# Mutants of a minibinder against an archaeal DUF424 protein

The target is a DUF424 domain-containing protein from Archaea.

Target sequence: MAGNFYFKAHRHPEEVILAVCDEEILGQTFSEGDLRITVGEGFYGGDIIEEEELRTRLGTFTIINLVGNRVVDLAIAEGIVDPDAVMVIGGVKHAQAVTL

Starting binder sequence: MTKAELIKSQVRQLLKGSKKLAAIFEILWDATKDELPEFMELAKVLTFDEFYDAWEALLESKGVEMTPDAKRVLWILANVVFDAQNIEVLNQ

Folding the sequences together gives this model.
């Protein structure tokens, strides 16, 4: 169970947004200072996939949206997310990236 | 920090790899920042496609030329505003 991810593709004619979060945090809210983030089931609550499949899916996106320490660290390691673009809210990493 | 400031900084960060798109963003932001509160409310009730299309139409009505690069930048801005629904800025 631990180590999997929720993955949802939001598709448009010329755009695709991949919404991915660590499996264990779906539906939770995290707060720090003036910021609060909710890991919404509507946006992130898609298929449950393993890391190997996630690495394959991360190859195609126009926007990617990530919540969770595991998924964000993986995306940094894959060279997809700039570490400077990571927000930390209540100990949880959130990051986005675009294909330019 | 306000939600508008958060949105602006997130878009700037996303566009750091392209000086051309970053410059276009500054032009678009100046043209539309006063409507941002309205678009934050629209994001709650429109689909993303409706939301983007409404924003593009507004910018065209203001005389902004929506080139392919400008549409790409607006798409990114619209996404960041849509994502901001999941992020609350307290005490604002």
């Amino acid at each position: 169970m631990a180590g999997n991810f929720y993955f949802k593709a939001h598709r448009h004619p010329e755009e695709v947004i991949l919404a991915v979060c660590d499996e264990e945090i779906l539906g939770q809210t995290f707060s720090e200072g003036d910021l609060r983030i909710t890991v919404g089931e509507g946006f992130y609550g898609g298929d449950i996939i393993e890391e190997e499949e996630l690495r394959t899916r991360l190859g195609t996106f126009t926007i990617i949206n990530l919540v969770g320490n595991r998924v964000v660290d993986l995306a940094i390691a894959e060279g997809i997310v700039d570490p400077d673009a990571v927000m930390v809210i209540g100990g949880v990493k959130h990051a986005q990236a675009v294909t330019l | 920090m306000t939600k508008a400031e958060l949105i602006k900084s997130q878009v700037r960060q996303l566009l750091k790899g392209s000086k051309k798109l970053a410059a276009i963003f500054e032009i678009l932001w100046d043209a539309t920042k006063d409507e941002l509160p309205e678009f934050m409310e629209l994001a709650k009730v429109l689909t993303f496609d409706e939301f983007y299309d409404a924003w593009e139409a507004l910018l065209e009505s203001k005389g902004v030329e929506m080139t392919p690069d400008a549409k790409r930048v607006l798409w990114i801005l619209a996404n960041v505003v849509f994502d901001a629904q999941n992020i609350e800025v307290l005490n604002q």

All structures and effects on binding here are computed predictions, not measurements.

## 1. Binder Leu14 to Lys

Taken alone, the Leu14 to Lys mutant is predicted to bind far less tightly than the starting design, which remains the incumbent. Leu14, in helix 1, rests against target strand residues Gln96, Ala97 and Val98. With lysine, the binder cannot be placed reliably, probably because this patch does not tolerate a buried charge.

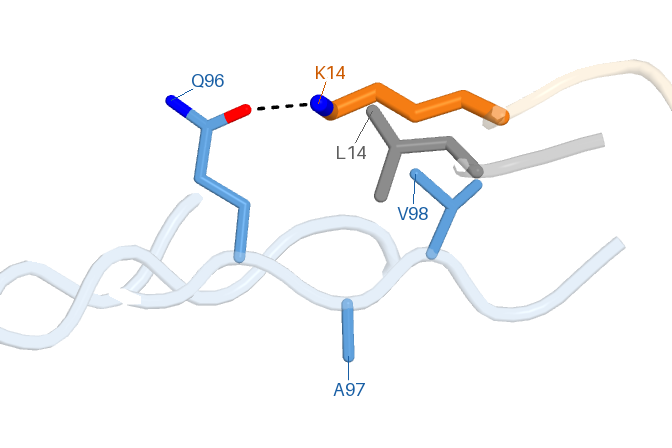
Leu14 to Lys, with the old side chain gray, the new one orange, and target Gln96, Ala97 and Val98 blue. Here and below, any dashes link polar atoms that lie close in one sampled model; the text counts only contacts that most of the models share.

## 2. Binder Glu88 to Tyr

After Glu88 to Tyr, the modelled complex is about as stable as before, and the incumbent stays. This strand position keeps its backbone hydrogen bond and packing with target Arg36 but loses the salt bridge, while binder Asn91 loses its hydrogen bond to target Asp34. Strand pairing seems to matter more here than charge.

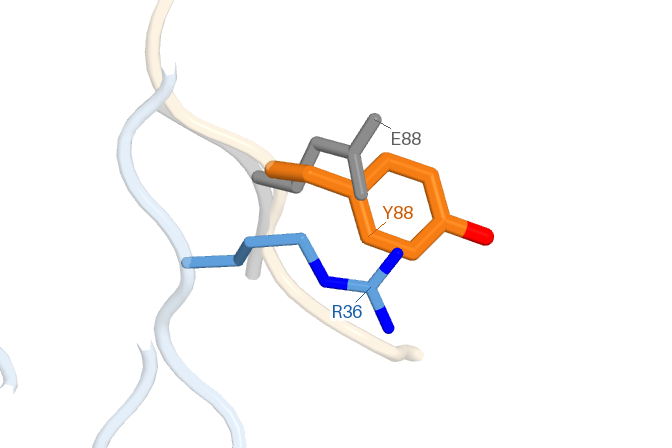
Glu88 to Tyr beside target Arg36.

## 3. Binder Leu6 to His

The change is Leu6 to His, and the predicted verdict is destabilizing for binding. Both side chains, on helix 1, only graze target Met87, so the contacts do not explain the loss.

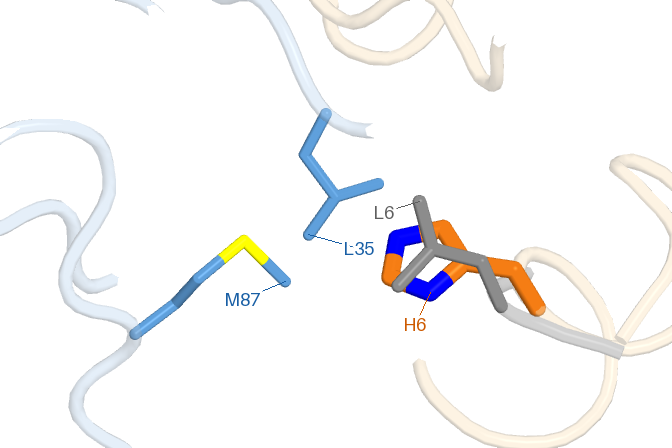
Leu6 to His with target Leu35 and Met87.

## 4. Binder Arg72 to Ser

Per the model, Arg72 to Ser probably impairs recognition of the target. From helix 4, arginine forms a salt bridge with target Glu15 and hydrogen bonds to the backbone of target Thr62 and Thr99. Serine, short and uncharged, makes no lasting contact with these loops.

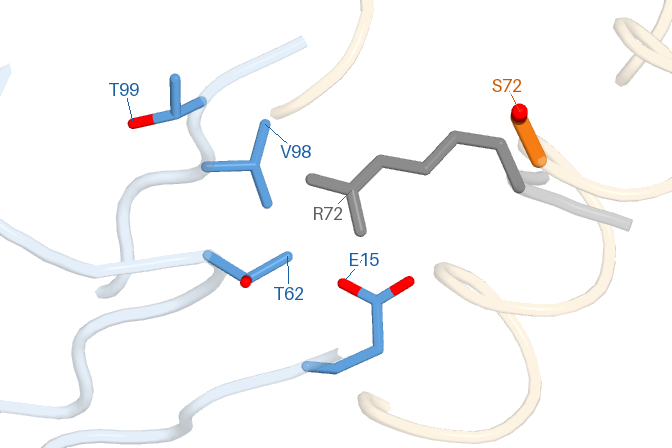
Arg72 to Ser with target Glu15, Thr62, Val98 and Thr99.

## 5. Binder Phe82 to Met

In the Phe82 to Met mutant, predicted binding is enhanced, and it becomes the incumbent. Neither residue at this helix 4 position touches the target consistently, but neighbouring binder Asp83 now packs against target Gln96. The benefit may be indirect, with flexible methionine letting the helix settle differently.

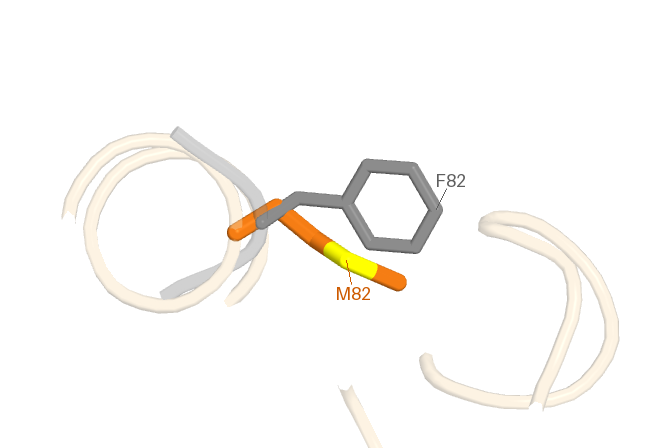
Phe82 to Met, with no target residue close enough to draw.

## 6. Binder Val80 to Thr

With Val80 to Thr in place, the target is predicted to be engaged worse than by the incumbent. Neither residue holds a steady target contact. Elsewhere on helix 4, hydrogen bonds disappear from binder Arg72 to the target Thr62 backbone and from binder Trp75 to target Glu15. Replacing a methyl with a hydroxyl may subtly alter how the helix sits.

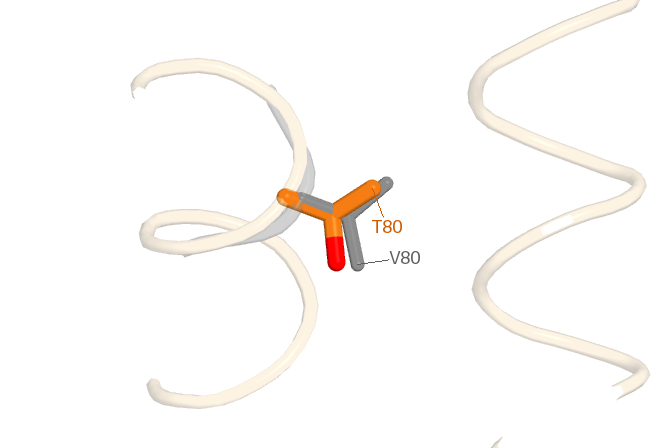
Val80 to Thr, with no target residue within drawing range.

## 7. Binder Asp49 to Ser

On its own, Asp49 to Ser is expected to loosen binding relative to the incumbent. Serine preserves the hydrogen bond from helix 3 to target His12, although binder Trp75 loses its bond to target Glu15. A carboxylate may suit that histidine better than a neutral hydroxyl does.

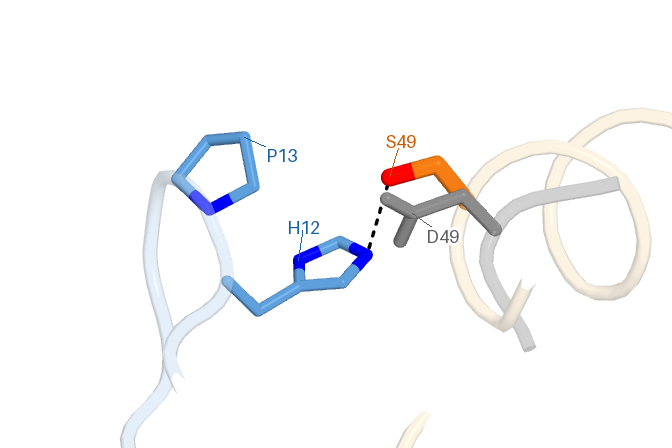
Asp49 to Ser near target His12 and Pro13.

## 8. Binder Arg72 to Tyr

Owing to Arg72 to Tyr, the modelled complex weakens. Tyrosine still hydrogen bonds to the backbone of target Thr62 and Thr99 and lies against both, but the salt bridge to target Glu15 is gone. Binder Asn79 and Asp83 also lose hydrogen bonds to target Gln96 and Asn65, respectively. Reach without positive charge appears insufficient.

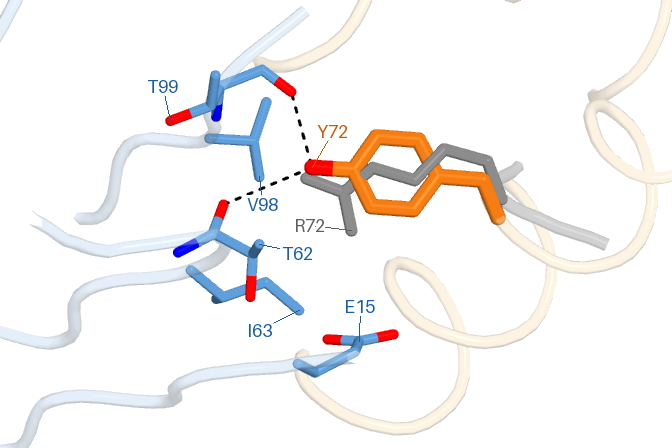
Arg72 to Tyr among target Glu15, Thr62 and Thr99.

## 9. Binder Gln13 to Ser

For Gln13 to Ser, the computed verdict is destabilizing for binding. Glutamine in helix 1 leans on target Ala85, which serine hardly reaches. Binder Ile76 gains packing with target Ile63, but binder Leu6 loses packing with target Met87, and binder Trp75 its hydrogen bond to target Glu15. The longer side chain may help seat helix 1.

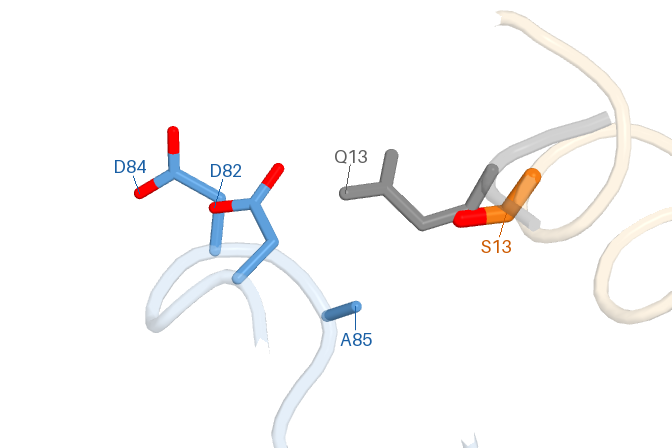
Gln13 to Ser near target Asp82, Asp84 and Ala85.

## 10. Binder Leu21 to Lys

As modelled, Leu21 to Lys probably enhances recognition, and it joins Met82 in the incumbent. Either residue in helix 2 merely brushes target Leu100. Binder Arg72 gains packing against target Glu15, while binder Trp75 loses its hydrogen bond there. Lysine may suit this peripheral site, but the contacts give no clear reason.

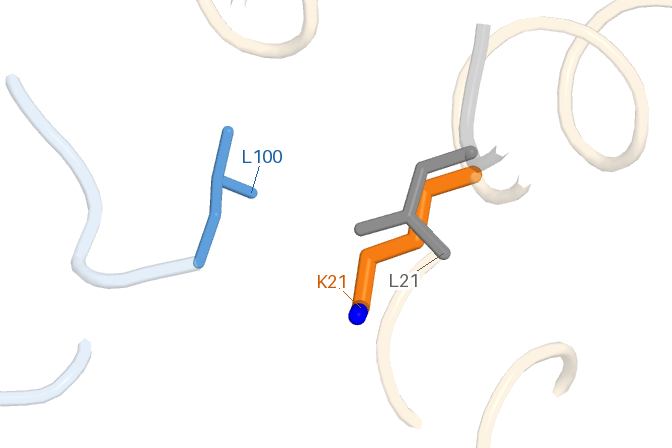
Leu21 to Lys beside target Leu100.

## 11. Binder Ile87 to Glu

The Ile87 to Glu mutant has greatly diminished predicted binding. Isoleucine on the binder strand nestles against target Ile37 and Met87, whereas glutamate only skims target Thr38. Despite new packing elsewhere, binder Glu88 loses its backbone pairing with target Arg36, and binder Asp83 its hydrogen bond to target Gln96. A charge on this hydrophobic patch likely dislodges the strand.

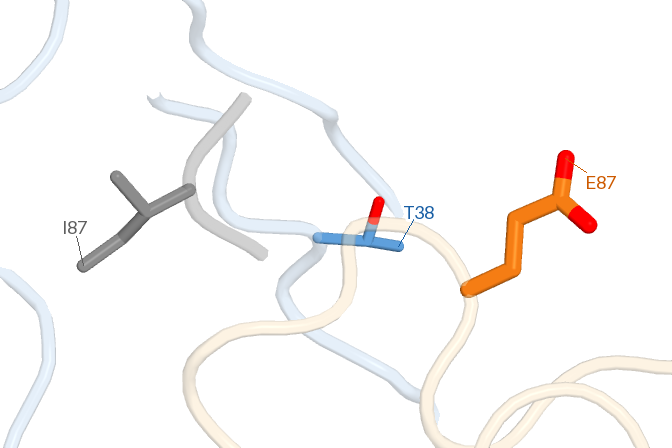
Ile87 to Glu near target Thr38, with the old binder laid onto the new pose.

## 12. Binder Val80 to Thr, with Lys21 present

With Val80 to Thr in place, the target is now predicted to be engaged about as well as by the incumbent, which keeps valine. Both residues lightly touch target Gln96, and binder Asp49 gains packing with target His12. The hydrogen bond losses of mutant 6 do not recur, suggesting that the cost depends on the surrounding sequence.

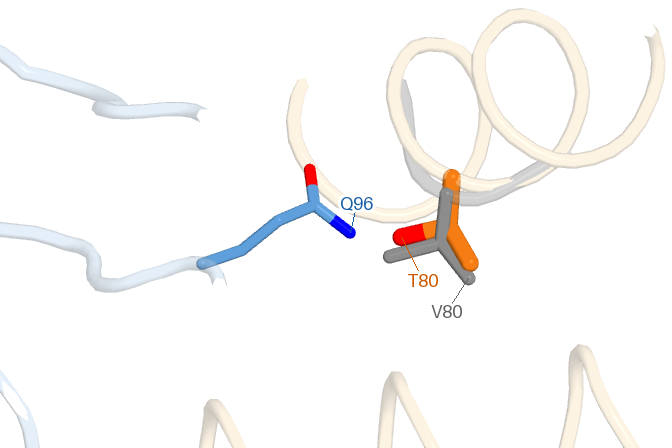
Val80 to Thr beside target Gln96.

## 13. Binder Val80 to Ile

Taken alone, the Val80 to Ile mutant is predicted to bind far less tightly than the incumbent. Isoleucine presses against target Gln96, and binder Asn79 switches its hydrogen bond from that residue to target Asn65. Binder Asp83 loses its bond to target Asn65, and binder Arg72 its bond to the target Thr62 backbone. The added bulk may push helix 4 out of position.

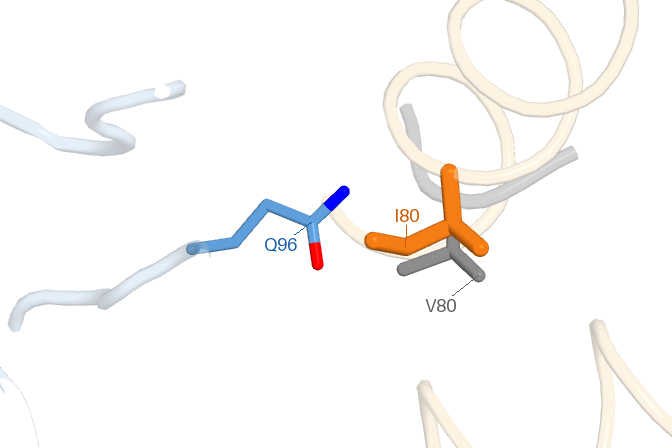
Val80 to Ile beside target Gln96.

## 14. Binder Trp75 to Ala

Owing to Trp75 to Ala, the modelled complex strengthens greatly, and this mutant becomes the incumbent. Tryptophan in helix 4 lies against target His12 and Glu15, while alanine keeps only the Glu15 contact. Binder Tyr52 now packs against target His12 and binder Ile76 against target Ile63. Binder Asn79 leaves target Gln96 to replace binder Asp83 as the hydrogen bond partner of target Asn65. Removing the large ring plausibly lets helices 3 and 4 fit the target more closely.

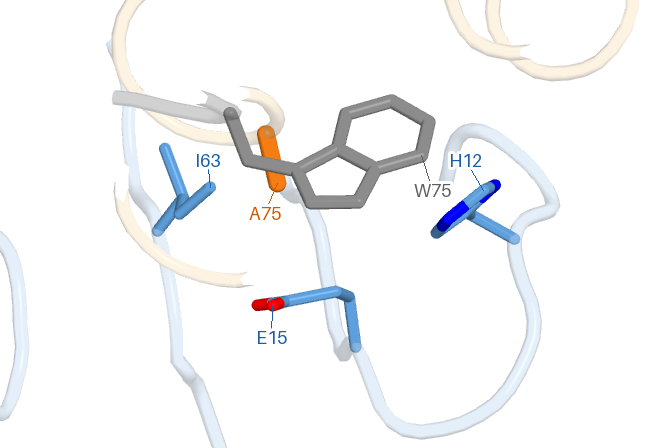
Trp75 to Ala with target His12, Glu15 and Ile63.

## 15. Binder Gly17 to Phe

The change is Gly17 to Phe, and the predicted verdict is neutral for binding, so glycine stays. This loop glycine grazes target Leu100, and phenylalanine finds no lasting target partner. Binder Met82 gains contact with target Phe43, without evident benefit.

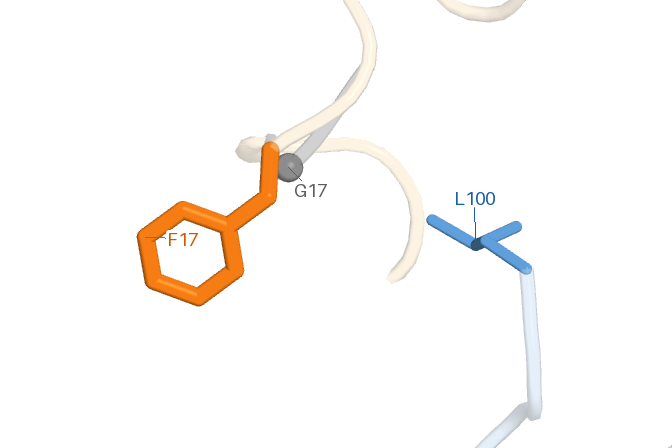
Gly17 to Phe near target Leu100.

## 16. Binder Thr67 to Ser

Per the model, Thr67 to Ser probably leaves recognition intact, and the incumbent is retained. Neither loop residue engages the target steadily, consistent with a conservative change outside the interface.

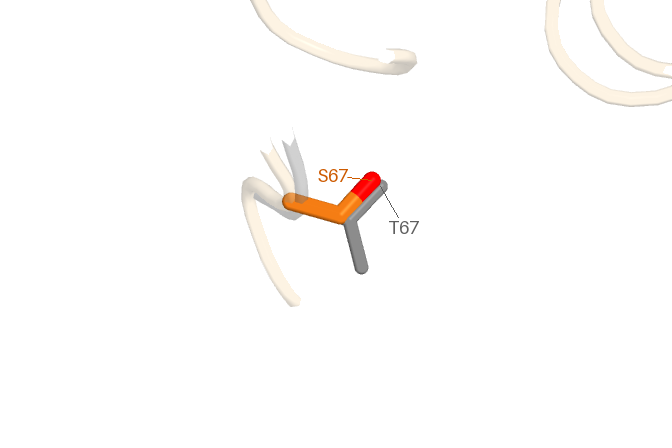
Thr67 to Ser, with no target residue near enough to show.

## 17. Binder Arg72 to Asn

In the Arg72 to Asn mutant, computed binding is sharply diminished. Asparagine hydrogen bonds to target Glu15 but gives up the salt bridge and the bonds to the backbone of target Thr62 and Thr99. Together with serine and tyrosine, it suggests that this site needs both length and positive charge.

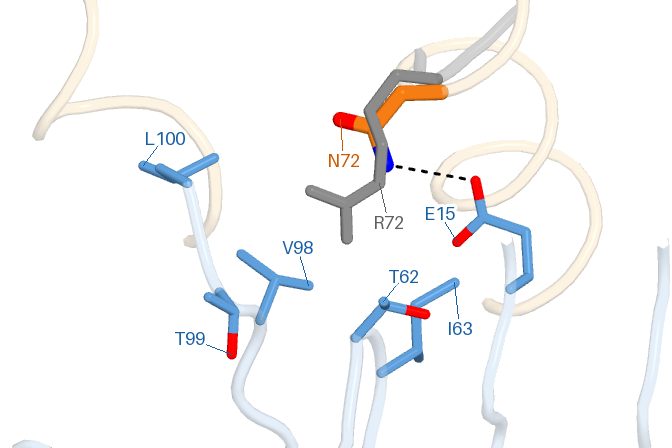
Arg72 to Asn among target Glu15, Thr62 and Thr99.

## 18. Binder Ile76 to Tyr

With Ile76 to Tyr in place, predicted engagement is far worse than the incumbent's. Tyrosine keeps the packing against target Ile63 and Val98 and adds a hydrogen bond to the target Thr99 backbone. Binder Arg72, however, loses its bonds to target Thr62 and Thr99 and turns to the backbone of target Glu14. The longer side chain appears to displace a more valuable neighbour.

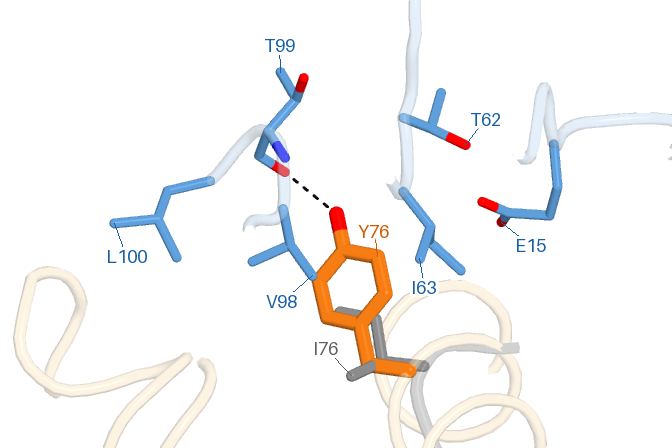
Ile76 to Tyr with target Thr62, Ile63, Val98 and Thr99.

## 19. Binder Ala75 to Tyr

By itself, Ala75 to Tyr is expected to give weaker binding than the incumbent. Tyrosine touches target Ile17 and Ile63 as well as Glu15, but it undoes the contacts gained with alanine: binder Tyr52, Ile76 and Asn79 lose their respective links to target His12, Ile63 and Asn65. As with tryptophan, a ring here seems to make contacts at other residues' expense.

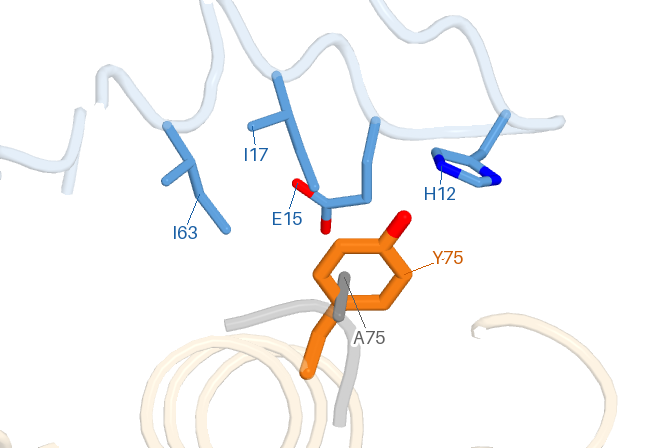
Ala75 to Tyr with target His12, Glu15, Ile17 and Ile63.

## The final incumbent

The best design is mutant 14, which carries Phe82 to Met, Leu21 to Lys and Trp75 to Ala. Its predicted binding is far better than that of the start, and its interface is modelled with confidence.

Final binder sequence: MTKAELIKSQVRQLLKGSKKKAAIFEILWDATKDELPEFMELAKVLTFDEFYDAWEALLESKGVEMTPDAKRVLAILANVVMDAQNIEVLNQ

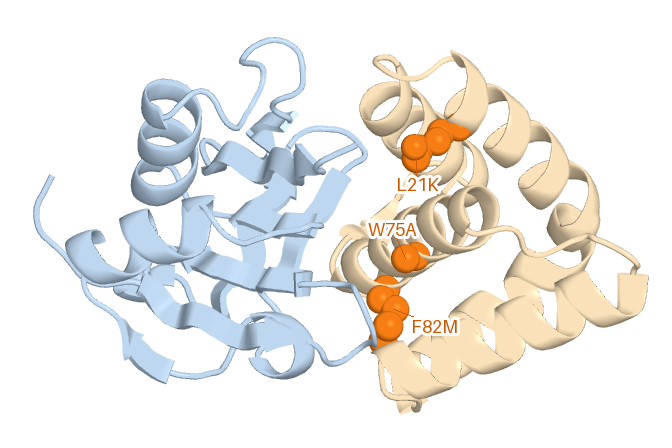
The whole final complex, with the target pale blue, the binder pale orange, and side chains that differ from the start as orange spheres.

## What this target wants from a binder

The predictions favor aliphatic side chains against the target's strands: binder Leu14 on target Gln96, Ala97 and Val98, binder Ile76 on target Ile63 and Val98, and binder Ile87 on target Ile37. They also favor arginine at binder position 72, where it reaches both target Glu15 and the backbone of target Thr62 and Thr99. Binder Gln13 and Asp49 are each preferred to serine, and binder Leu6 to histidine.

In the final model, the binder segment from Asn86 to Leu90 pairs with the backbone of target Thr38, Arg36 and Asp34, and the salt bridge from binder Glu88 appears dispensable. Binder Asn79 hydrogen bonds to target Asn65, and binder Asp83 to target Tyr44, His94 and Gln96, though no mutant tests these positions directly.

A small residue is favored at binder position 75, apparently because it leaves room for others to pack. Binder Met82 and Lys21 are also preferred, despite little direct contact. The predictions argue against lysine at binder position 14 or glutamate at 87, aromatic rings at 75 or 76, added bulk at 80, and giving up Arg72.